# Shaping a nanobody against an archaeal helix-turn-helix protein

The target is an HxlR-type helix-turn-helix domain-containing protein from a Thermoprotei archaeon. The binding site is mostly helical and draws on both ends of the sequence, mixing nonpolar side chains with lysines, arginines and glutamates.

Target sequence: MLRMGRNHIAVLIKLALKGEMLFTEIRRLTQGPYHYTEGILLDLKQWGLIEERRSGRKRVFKLTEKGKEIASFYLRFASQT

Starting binder, a 126-residue nanobody: QVQLVESGGGPVEAGGSLRLSCAASGRTSNYSVRAWFRQAPGKEREFLSVLLEALNFISIADSVKGRFTMSRDPAKITVYLQMNGLKPEDTAVYYCAAIYDDDDDDSVVLSLNFDWGQGTQVTVSS

Modelled complex:
Amino acid sequence: MLRMGRNHIAVLIKLALKGEMLFTEIRRLTQGPYHYTEGILLDLKQWGLIEERRSGRKRVFKLTEKGKEIASFYLRFASQT
Amino acid sequence: QVQLVESGGGPVEAGGSLRLSCAASGRTSNYSVRAWFRQAPGKEREFLSVLLEALNFISIADSVKGRFTMSRDPAKITVYLQMNGLKPEDTAVYYCAAIYDDDDDDSVVLSLNFDWGQGTQVTVSS
């Protein structure tokens, strides 16, 4: 079982909704400094849930196939209210 | 402000098939997620399938995998649930659901609000 925190789950869900996100957008989501956000992203990469690519000088992140399944799992329990 | 309309339900004999449709009535779709659920009398609502629009990715619940498939018509912003090999146990009200991506795409706490259709009855007779 993955040891995911609230911000790990939030990043996965937001990527599922938007498709791709820039590092700067993810940092706004995590509301933390650079190294904190980088730690979240490294965890998700290490777990095989996201991947990163360059677009010019921008860092772009998206879900892997495994990441899509995990995000879908959390979405099924994201209830109304 | 319900903007989703299910159709295609009705009576069907066991072993039969139905195709449910869910249209975003009166709206140009900006839904990020489309999903199907069902609720049988006296039971909790059950997840069936989800489509992640931005990723063109579909996941189906194990309980109906192999019998149900989800699809969409991007030109008409309609999603479908194809149900094959129907059993009396599939009798339920079937709901489509969707998540808007609010204009707030910032780092604030995720706010996930499902819009729900009114549901369509599927009744499977033995």

Residues are numbered sequentially along each chain, not by an antibody scheme. At the outset, most contacts come from the nanobody's second and third binding loops, CDR2 and CDR3. However plausible they look, all structures and binding effects here are predictions, not measurements.

## 1. Glutamine in place of Asn113

With glutamine in place of Asn113 in CDR3, predicted binding improves on the starting design. The asparagine has no steady partner, while glutamine, one carbon longer, rests against the target's Thr81. The extra reach may explain the gain, although binder Ser59 loses its hydrogen bond to target Glu69, and binder Leu110 leaves target Ile13. This becomes the best design so far.

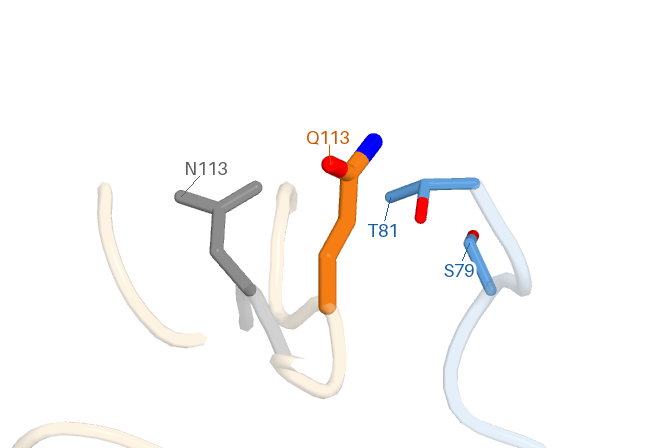
Glutamine (orange) in place of Asn113 (gray), with target Ser79 and Thr81 in blue. Here and below, any dashes link polar atoms that lie close in one sampled model; some don't hold up in repeat predictions, and the text doesn't count them.

## 2. Valine in place of Ile99, proline in place of Leu110

With these two CDR3 changes, interaction with the target is predicted to be disfavoured. Ile99 grazes target Leu75 and Ala78, which the shorter valine no longer reaches. Leu110 lies against target Arg6, whereas proline meets Ile13 and Lys14. New contacts form elsewhere, but proline's rigid backbone may distort the loop. Either change could be responsible, and both are dropped.

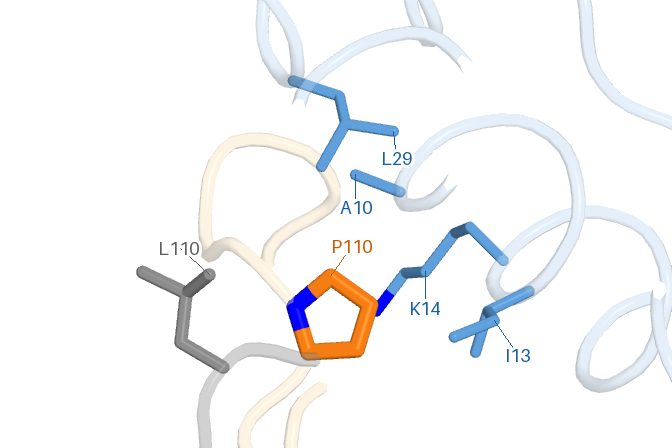
Proline in place of Leu110 near target Ile13 and Lys14, with the old binder laid onto the new pose.

## 3. Lysine in place of Ser32, aspartate in place of Ser59

This pair makes the modelled interaction neither stronger nor weaker. In CDR1, lysine leans on target Leu17 just as serine does. In CDR2, aspartate turns glancing contacts into a hydrogen bond with target Ser72 and a salt bridge with Arg76. Such bonds may only repay the cost of shedding water. Neither change is kept.

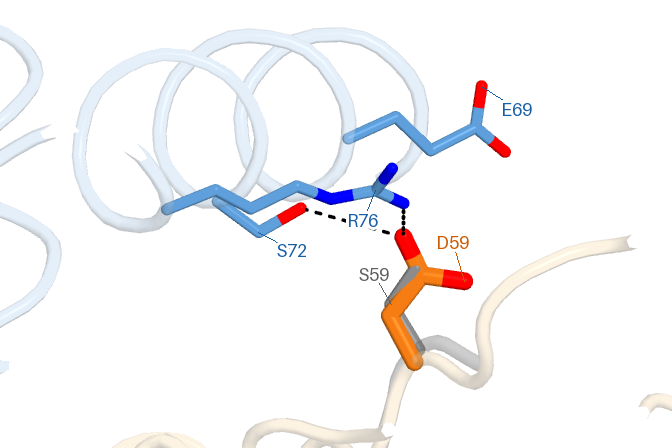
Aspartate in place of Ser59, with target Glu69, Ser72 and Arg76.

## 4. Glycine in place of Leu52

This CDR2 variant is predicted to be a far weaker binder than the best design so far. Leu52 only brushes target Ala16, Lys68, Ser72 and Leu75, but glycine holds no steady contact at all. The leucine probably fills space between the target's helices, and glycine may also loosen the loop. Leucine stays.

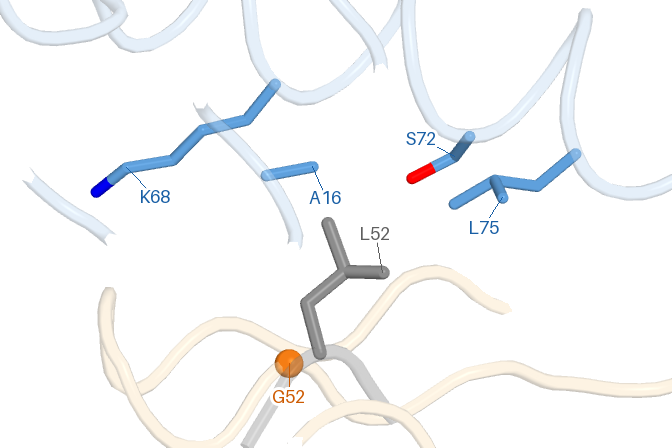
Glycine in place of Leu52, with target Ala16, Lys68, Ser72 and Leu75.

## 5. Threonine in place of Leu55, tryptophan in place of Phe114

Computed affinity increases with these two changes. In CDR2, threonine keeps leucine's contact with target Lys68 but gives up Ala16 and Gly19. In CDR3, tryptophan sits on target Ala78 as phenylalanine does, and its ring NH donates a hydrogen bond to the backbone of Leu75, which phenylalanine cannot do. Its own backbone also bonds with that of target Ser79.

Elsewhere, binder Leu52, Leu112 and Trp116 settle against target Lys68, Leu17 and Gln80, respectively. Tryptophan offers a tempting explanation, but neither change is tested alone. Both are carried forward.

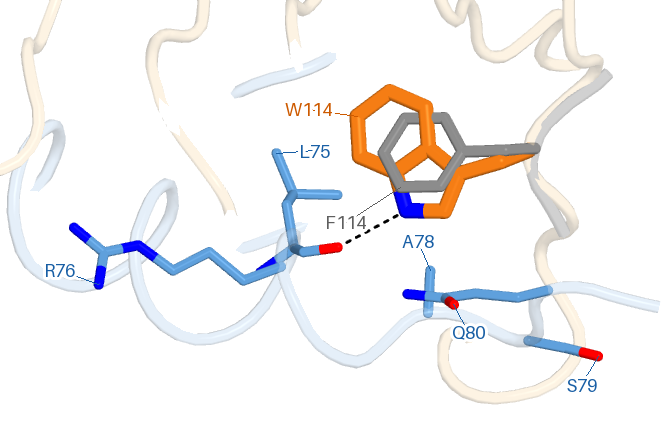
Tryptophan in place of Phe114, with target Leu75, Ala78, Ser79 and Gln80.

## 6. Isoleucine in place of Val109

Swapped into the best design so far, this CDR3 change does not appreciably alter predicted binding. Valine nestles against target Ala10 and Ile13, while isoleucine only skims Leu29. The contacts do not explain why that apparent loss costs so little. Valine stays.

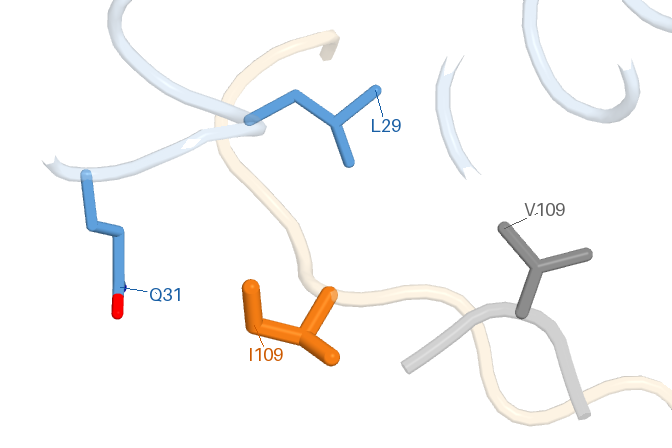
Isoleucine in place of Val109 near target Leu29 and Gln31, with the old binder laid onto the new pose.

## 7. Asparagine in place of Val50, aspartate in place of Leu52

Predicted binding is greatly weakened by this CDR2 pair. Beforehand, Val50 lightly touches target Ser72, and Leu52 fits against Ala16 and Lys68. Afterwards, the nanobody cannot be placed reliably on the target, so there are no new contacts to interpret. Burying polar groups where nonpolar ones sat is a plausible cause, and both changes are discarded.

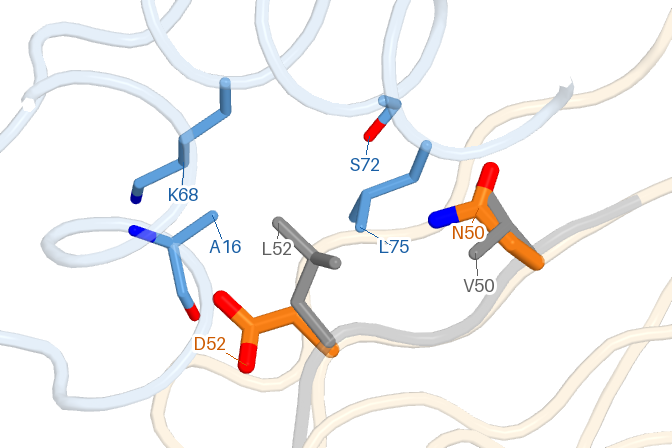
Aspartate in place of Leu52 and asparagine in place of Val50, laid onto the earlier pose near target Ala16, Lys68 and Ser72.

## 8. Threonine in place of Asp103

With threonine at this CDR3 position, the interaction is expected to be essentially unaffected. Aspartate forms a salt bridge with target Lys18, while threonine makes only passing contact with Lys14 and Lys18. The bridge seems to contribute little, perhaps because water competes for both charges. Asp103 remains.

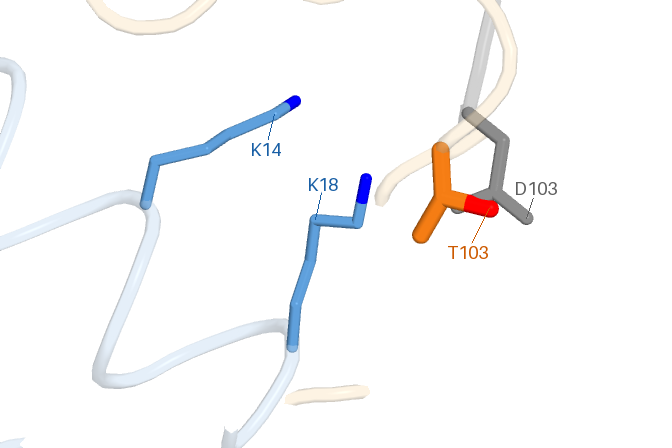
Threonine in place of Asp103, with target Lys14 and Lys18.

## 9. Glutamate in place of Leu52

Glutamate here makes the modelled interaction far weaker. It keeps leucine's contact with target Ala16, trades Lys68 for Leu75 and hydrogen bonds to the backbone of Ser72. Meanwhile, binder Trp114 loses its backbone bond to target Ser79, and binder Trp116 leaves target Gln80.

One hydrogen bond probably cannot pay for putting an acidic group in nonpolar surroundings. Together with the glycine and aspartate designs, this suggests that position 52 needs hydrophobic bulk. Leucine is retained.

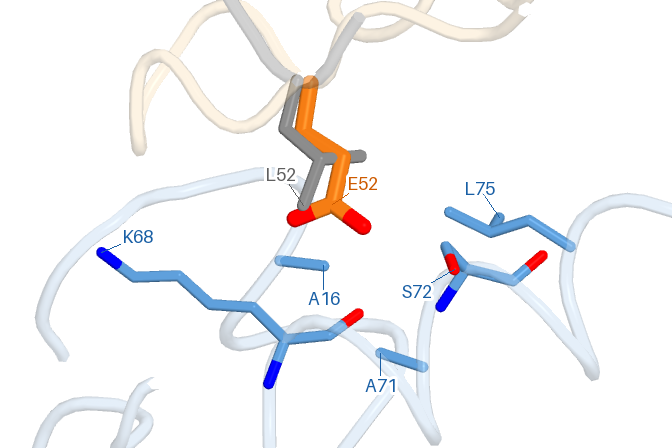
Glutamate in place of Leu52, with target Ala16, Lys68, Ser72 and Leu75.

## 10. Threonine in place of Ile99, leucine in place of Trp114

This variant is predicted to bind much more weakly than the best design so far. Threonine loses isoleucine's light touch on target Leu75 and Ala78. Leucine lies against target Ser79, without tryptophan's hydrogen bonds or its contact with Ala78. The surrounding contacts gained in design 5 also disappear. That fits an anchoring role for Trp114, though the threonine may share the blame. Neither change survives.

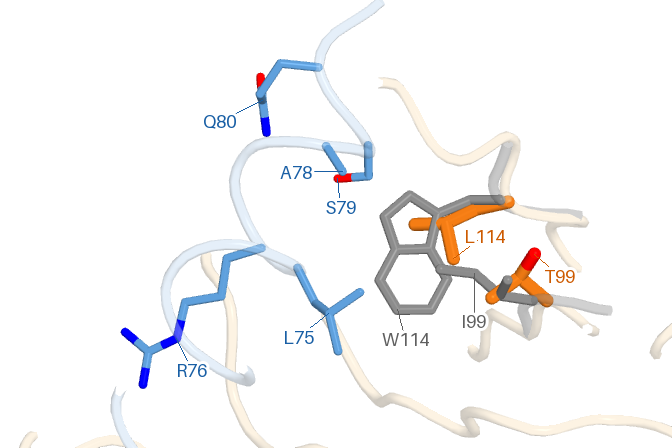
Leucine in place of Trp114 and threonine in place of Ile99, with target Leu75, Ala78 and Ser79.

## 11. Methionine in place of Phe57

Computed affinity falls sharply with this CDR2 change. Both side chains lie against target Lys68 and Glu69, although binder Leu52 now loses its hold on that lysine. The contacts alone hardly explain so large a drop. A flat, rigid ring may cover the carbon stems of these target residues better than a flexible chain does. Phe57 stays.

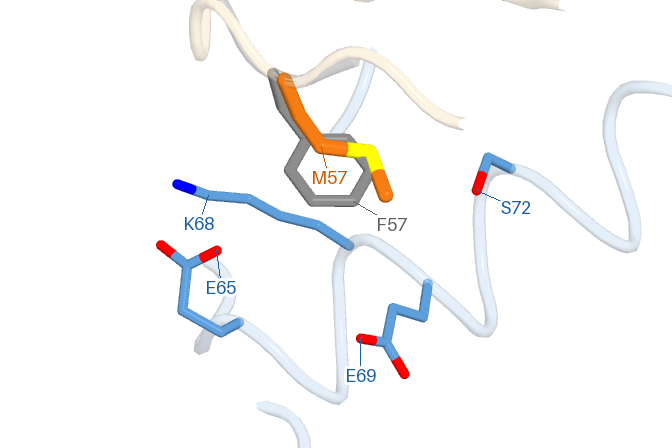
Methionine in place of Phe57, with target Glu65, Lys68, Glu69 and Ser72.

## 12. Glutamate in place of Asp103

Lengthening this acidic side chain leaves predicted binding about where it was. The charge is preserved, yet the salt bridge to target Lys18 fades to a slight touch. As in design 8, the bridge appears dispensable. The change is not adopted.

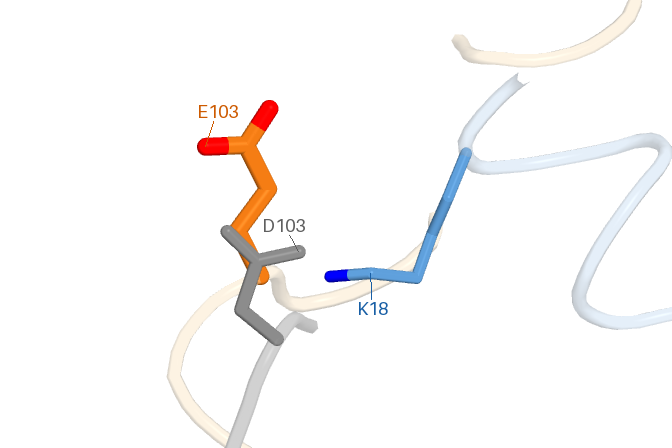
Glutamate in place of Asp103, with target Lys18.

## 13. Glutamate in place of Phe57, asparagine in place of Asp105

With this pair, modelled binding is severely weakened. Glutamate still meets target Lys68 but loses the ring's contact with Glu69 and brings a negative charge close to Glu65. Binder Leu52 also slips off target Lys68. In CDR3, residue 105 grazes target Lys14 either way. Ring loss and repulsion are the likeliest causes, though the pairing prevents a firm assignment. Both changes are dropped.

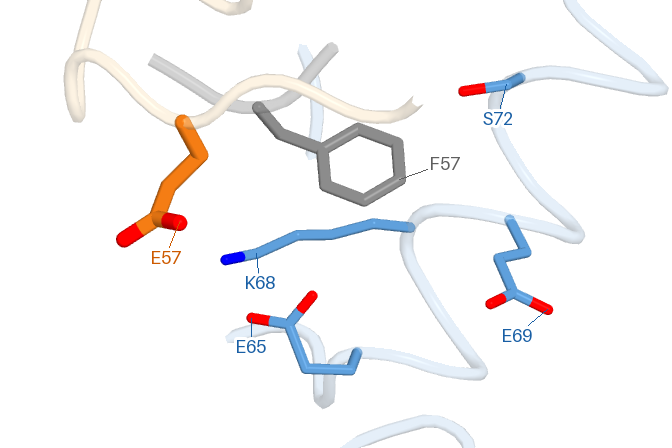
Glutamate in place of Phe57, with target Glu65, Lys68 and Glu69.

## 14. Threonine in place of Asp105

The interaction is predicted to be largely unaffected by this change. Aspartate has only a faint contact with target Lys14, and threonine has equally faint ones with Glu25, Arg28 and Leu29. Neither seems to bear much load, and the best design so far stands.

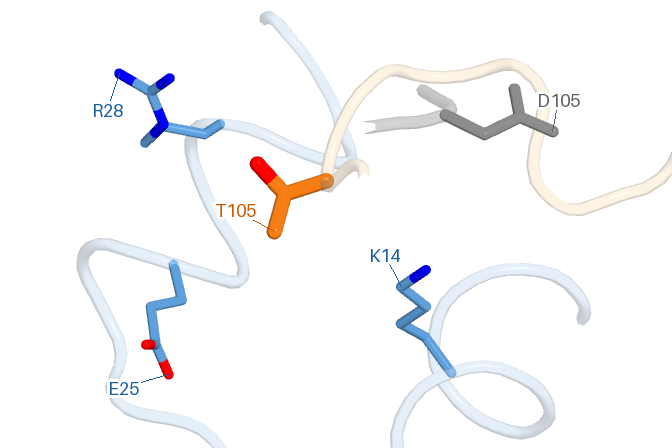
Threonine in place of Asp105 near target Lys14, Glu25 and Arg28, with the old binder laid onto the new pose.

## 15. Alanine in place of Ser32, glutamate in place of Gln113

Together, these changes make the computed interaction neither stronger nor weaker. Alanine preserves serine's contact with target Leu17. Gln113, by now only brushing target Ser79 and Thr81, gives way to a glutamate resting on Ser79. Binder Asp101 also gains a salt bridge to target Lys18, with no evident net benefit. Neither change is kept.

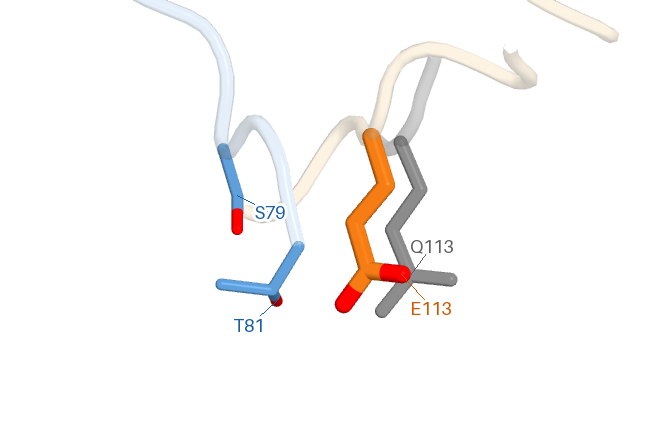
Glutamate in place of Gln113, with target Ser79 and Thr81.

## 16. Tyrosine in place of Phe57, glutamine in place of Asp105

This variant is expected to bind about as well as the best design so far. Tyrosine covers target Lys68 and Glu69 as phenylalanine does, and glutamine exchanges a light touch on target Lys14 for one on Arg28. Binder Trp114 loses its backbone bond to target Ser79, and binder Trp116 leaves target Gln80. Set beside methionine and glutamate, tyrosine suggests that the aromatic ring is what matters at position 57. The pair is not carried forward.

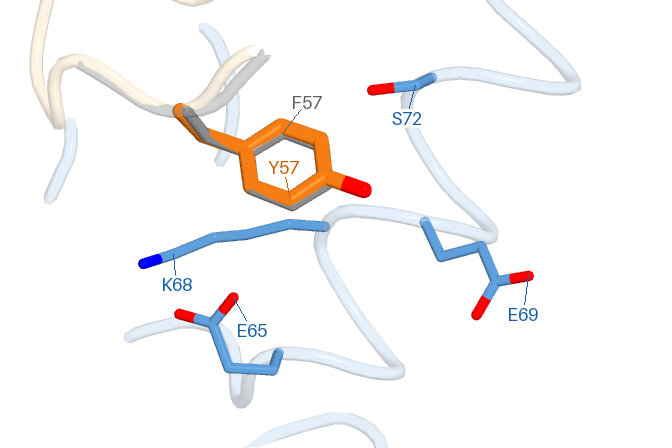
Tyrosine in place of Phe57, with target Glu65, Lys68 and Glu69.

## 17. Tyrosine in place of Asp101

Predicted affinity increases with this CDR3 change. Aspartate forms a salt bridge with target Lys14 and touches Leu17, while tyrosine lies against both. Nearby, binder Asp103 gains a backbone hydrogen bond to target Lys14, and binder Asp106 and Val109 meet target Leu29. Covering the leucine and the lysine's carbon stem may be worth more than pairing charges. The change is kept.

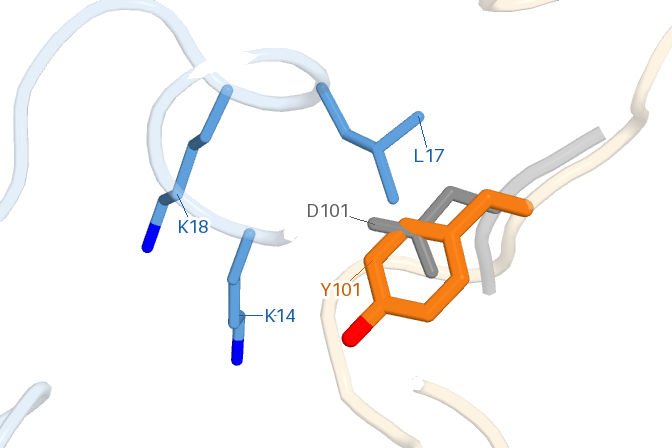
Tyrosine in place of Asp101, with target Lys14, Leu17 and Lys18.

## What this target wants from a binder

Design 17 is the best overall, with far better predicted binding than the start and a confidently modelled interface. It carries threonine in place of Leu55, tyrosine in place of Asp101, glutamine in place of Asn113 and tryptophan in place of Phe114.

Final sequence: QVQLVESGGGPVEAGGSLRLSCAASGRTSNYSVRAWFRQAPGKEREFLSVLLEATNFISIADSVKGRFTMSRDPAKITVYLQMNGLKPEDTAVYYCAAIYYDDDDDSVVLSLQWDWGQGTQVTVSS

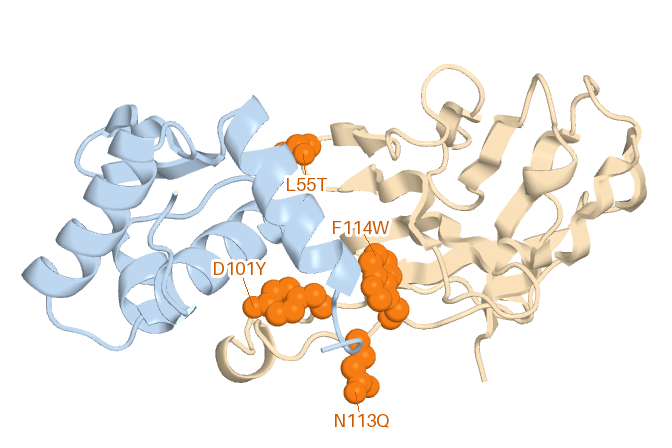
The final complex, with the target pale blue, the binder pale orange and side chains that differ from the start as orange spheres.

In CDR2, the predictions favour leucine at position 52, against target Ala16 and Lys68, and an aromatic ring at 57, over target Lys68 and Glu69. In CDR3, they favour tyrosine at 101, on target Lys14 and Leu17, and glutamine over asparagine at 113. Tryptophan at 114, beside target Leu75 and Ala78, is favoured in company with threonine at 55. Binder Val109 and Leu110 add nonpolar cover around target Ala10, and framework Phe47 rests on target Arg76.

Although the site is rich in charges, adding or removing salt bridges at its binder partners 59 and 103 makes little predicted difference. The changes to avoid are glycine or an acid at 52, loss of the ring at 57 and, on the evidence of paired changes only, leucine at 114, proline at 110 or a smaller residue at 99. Above all, the predictions favour well-fitted hydrophobic and aromatic side chains against this target's helices.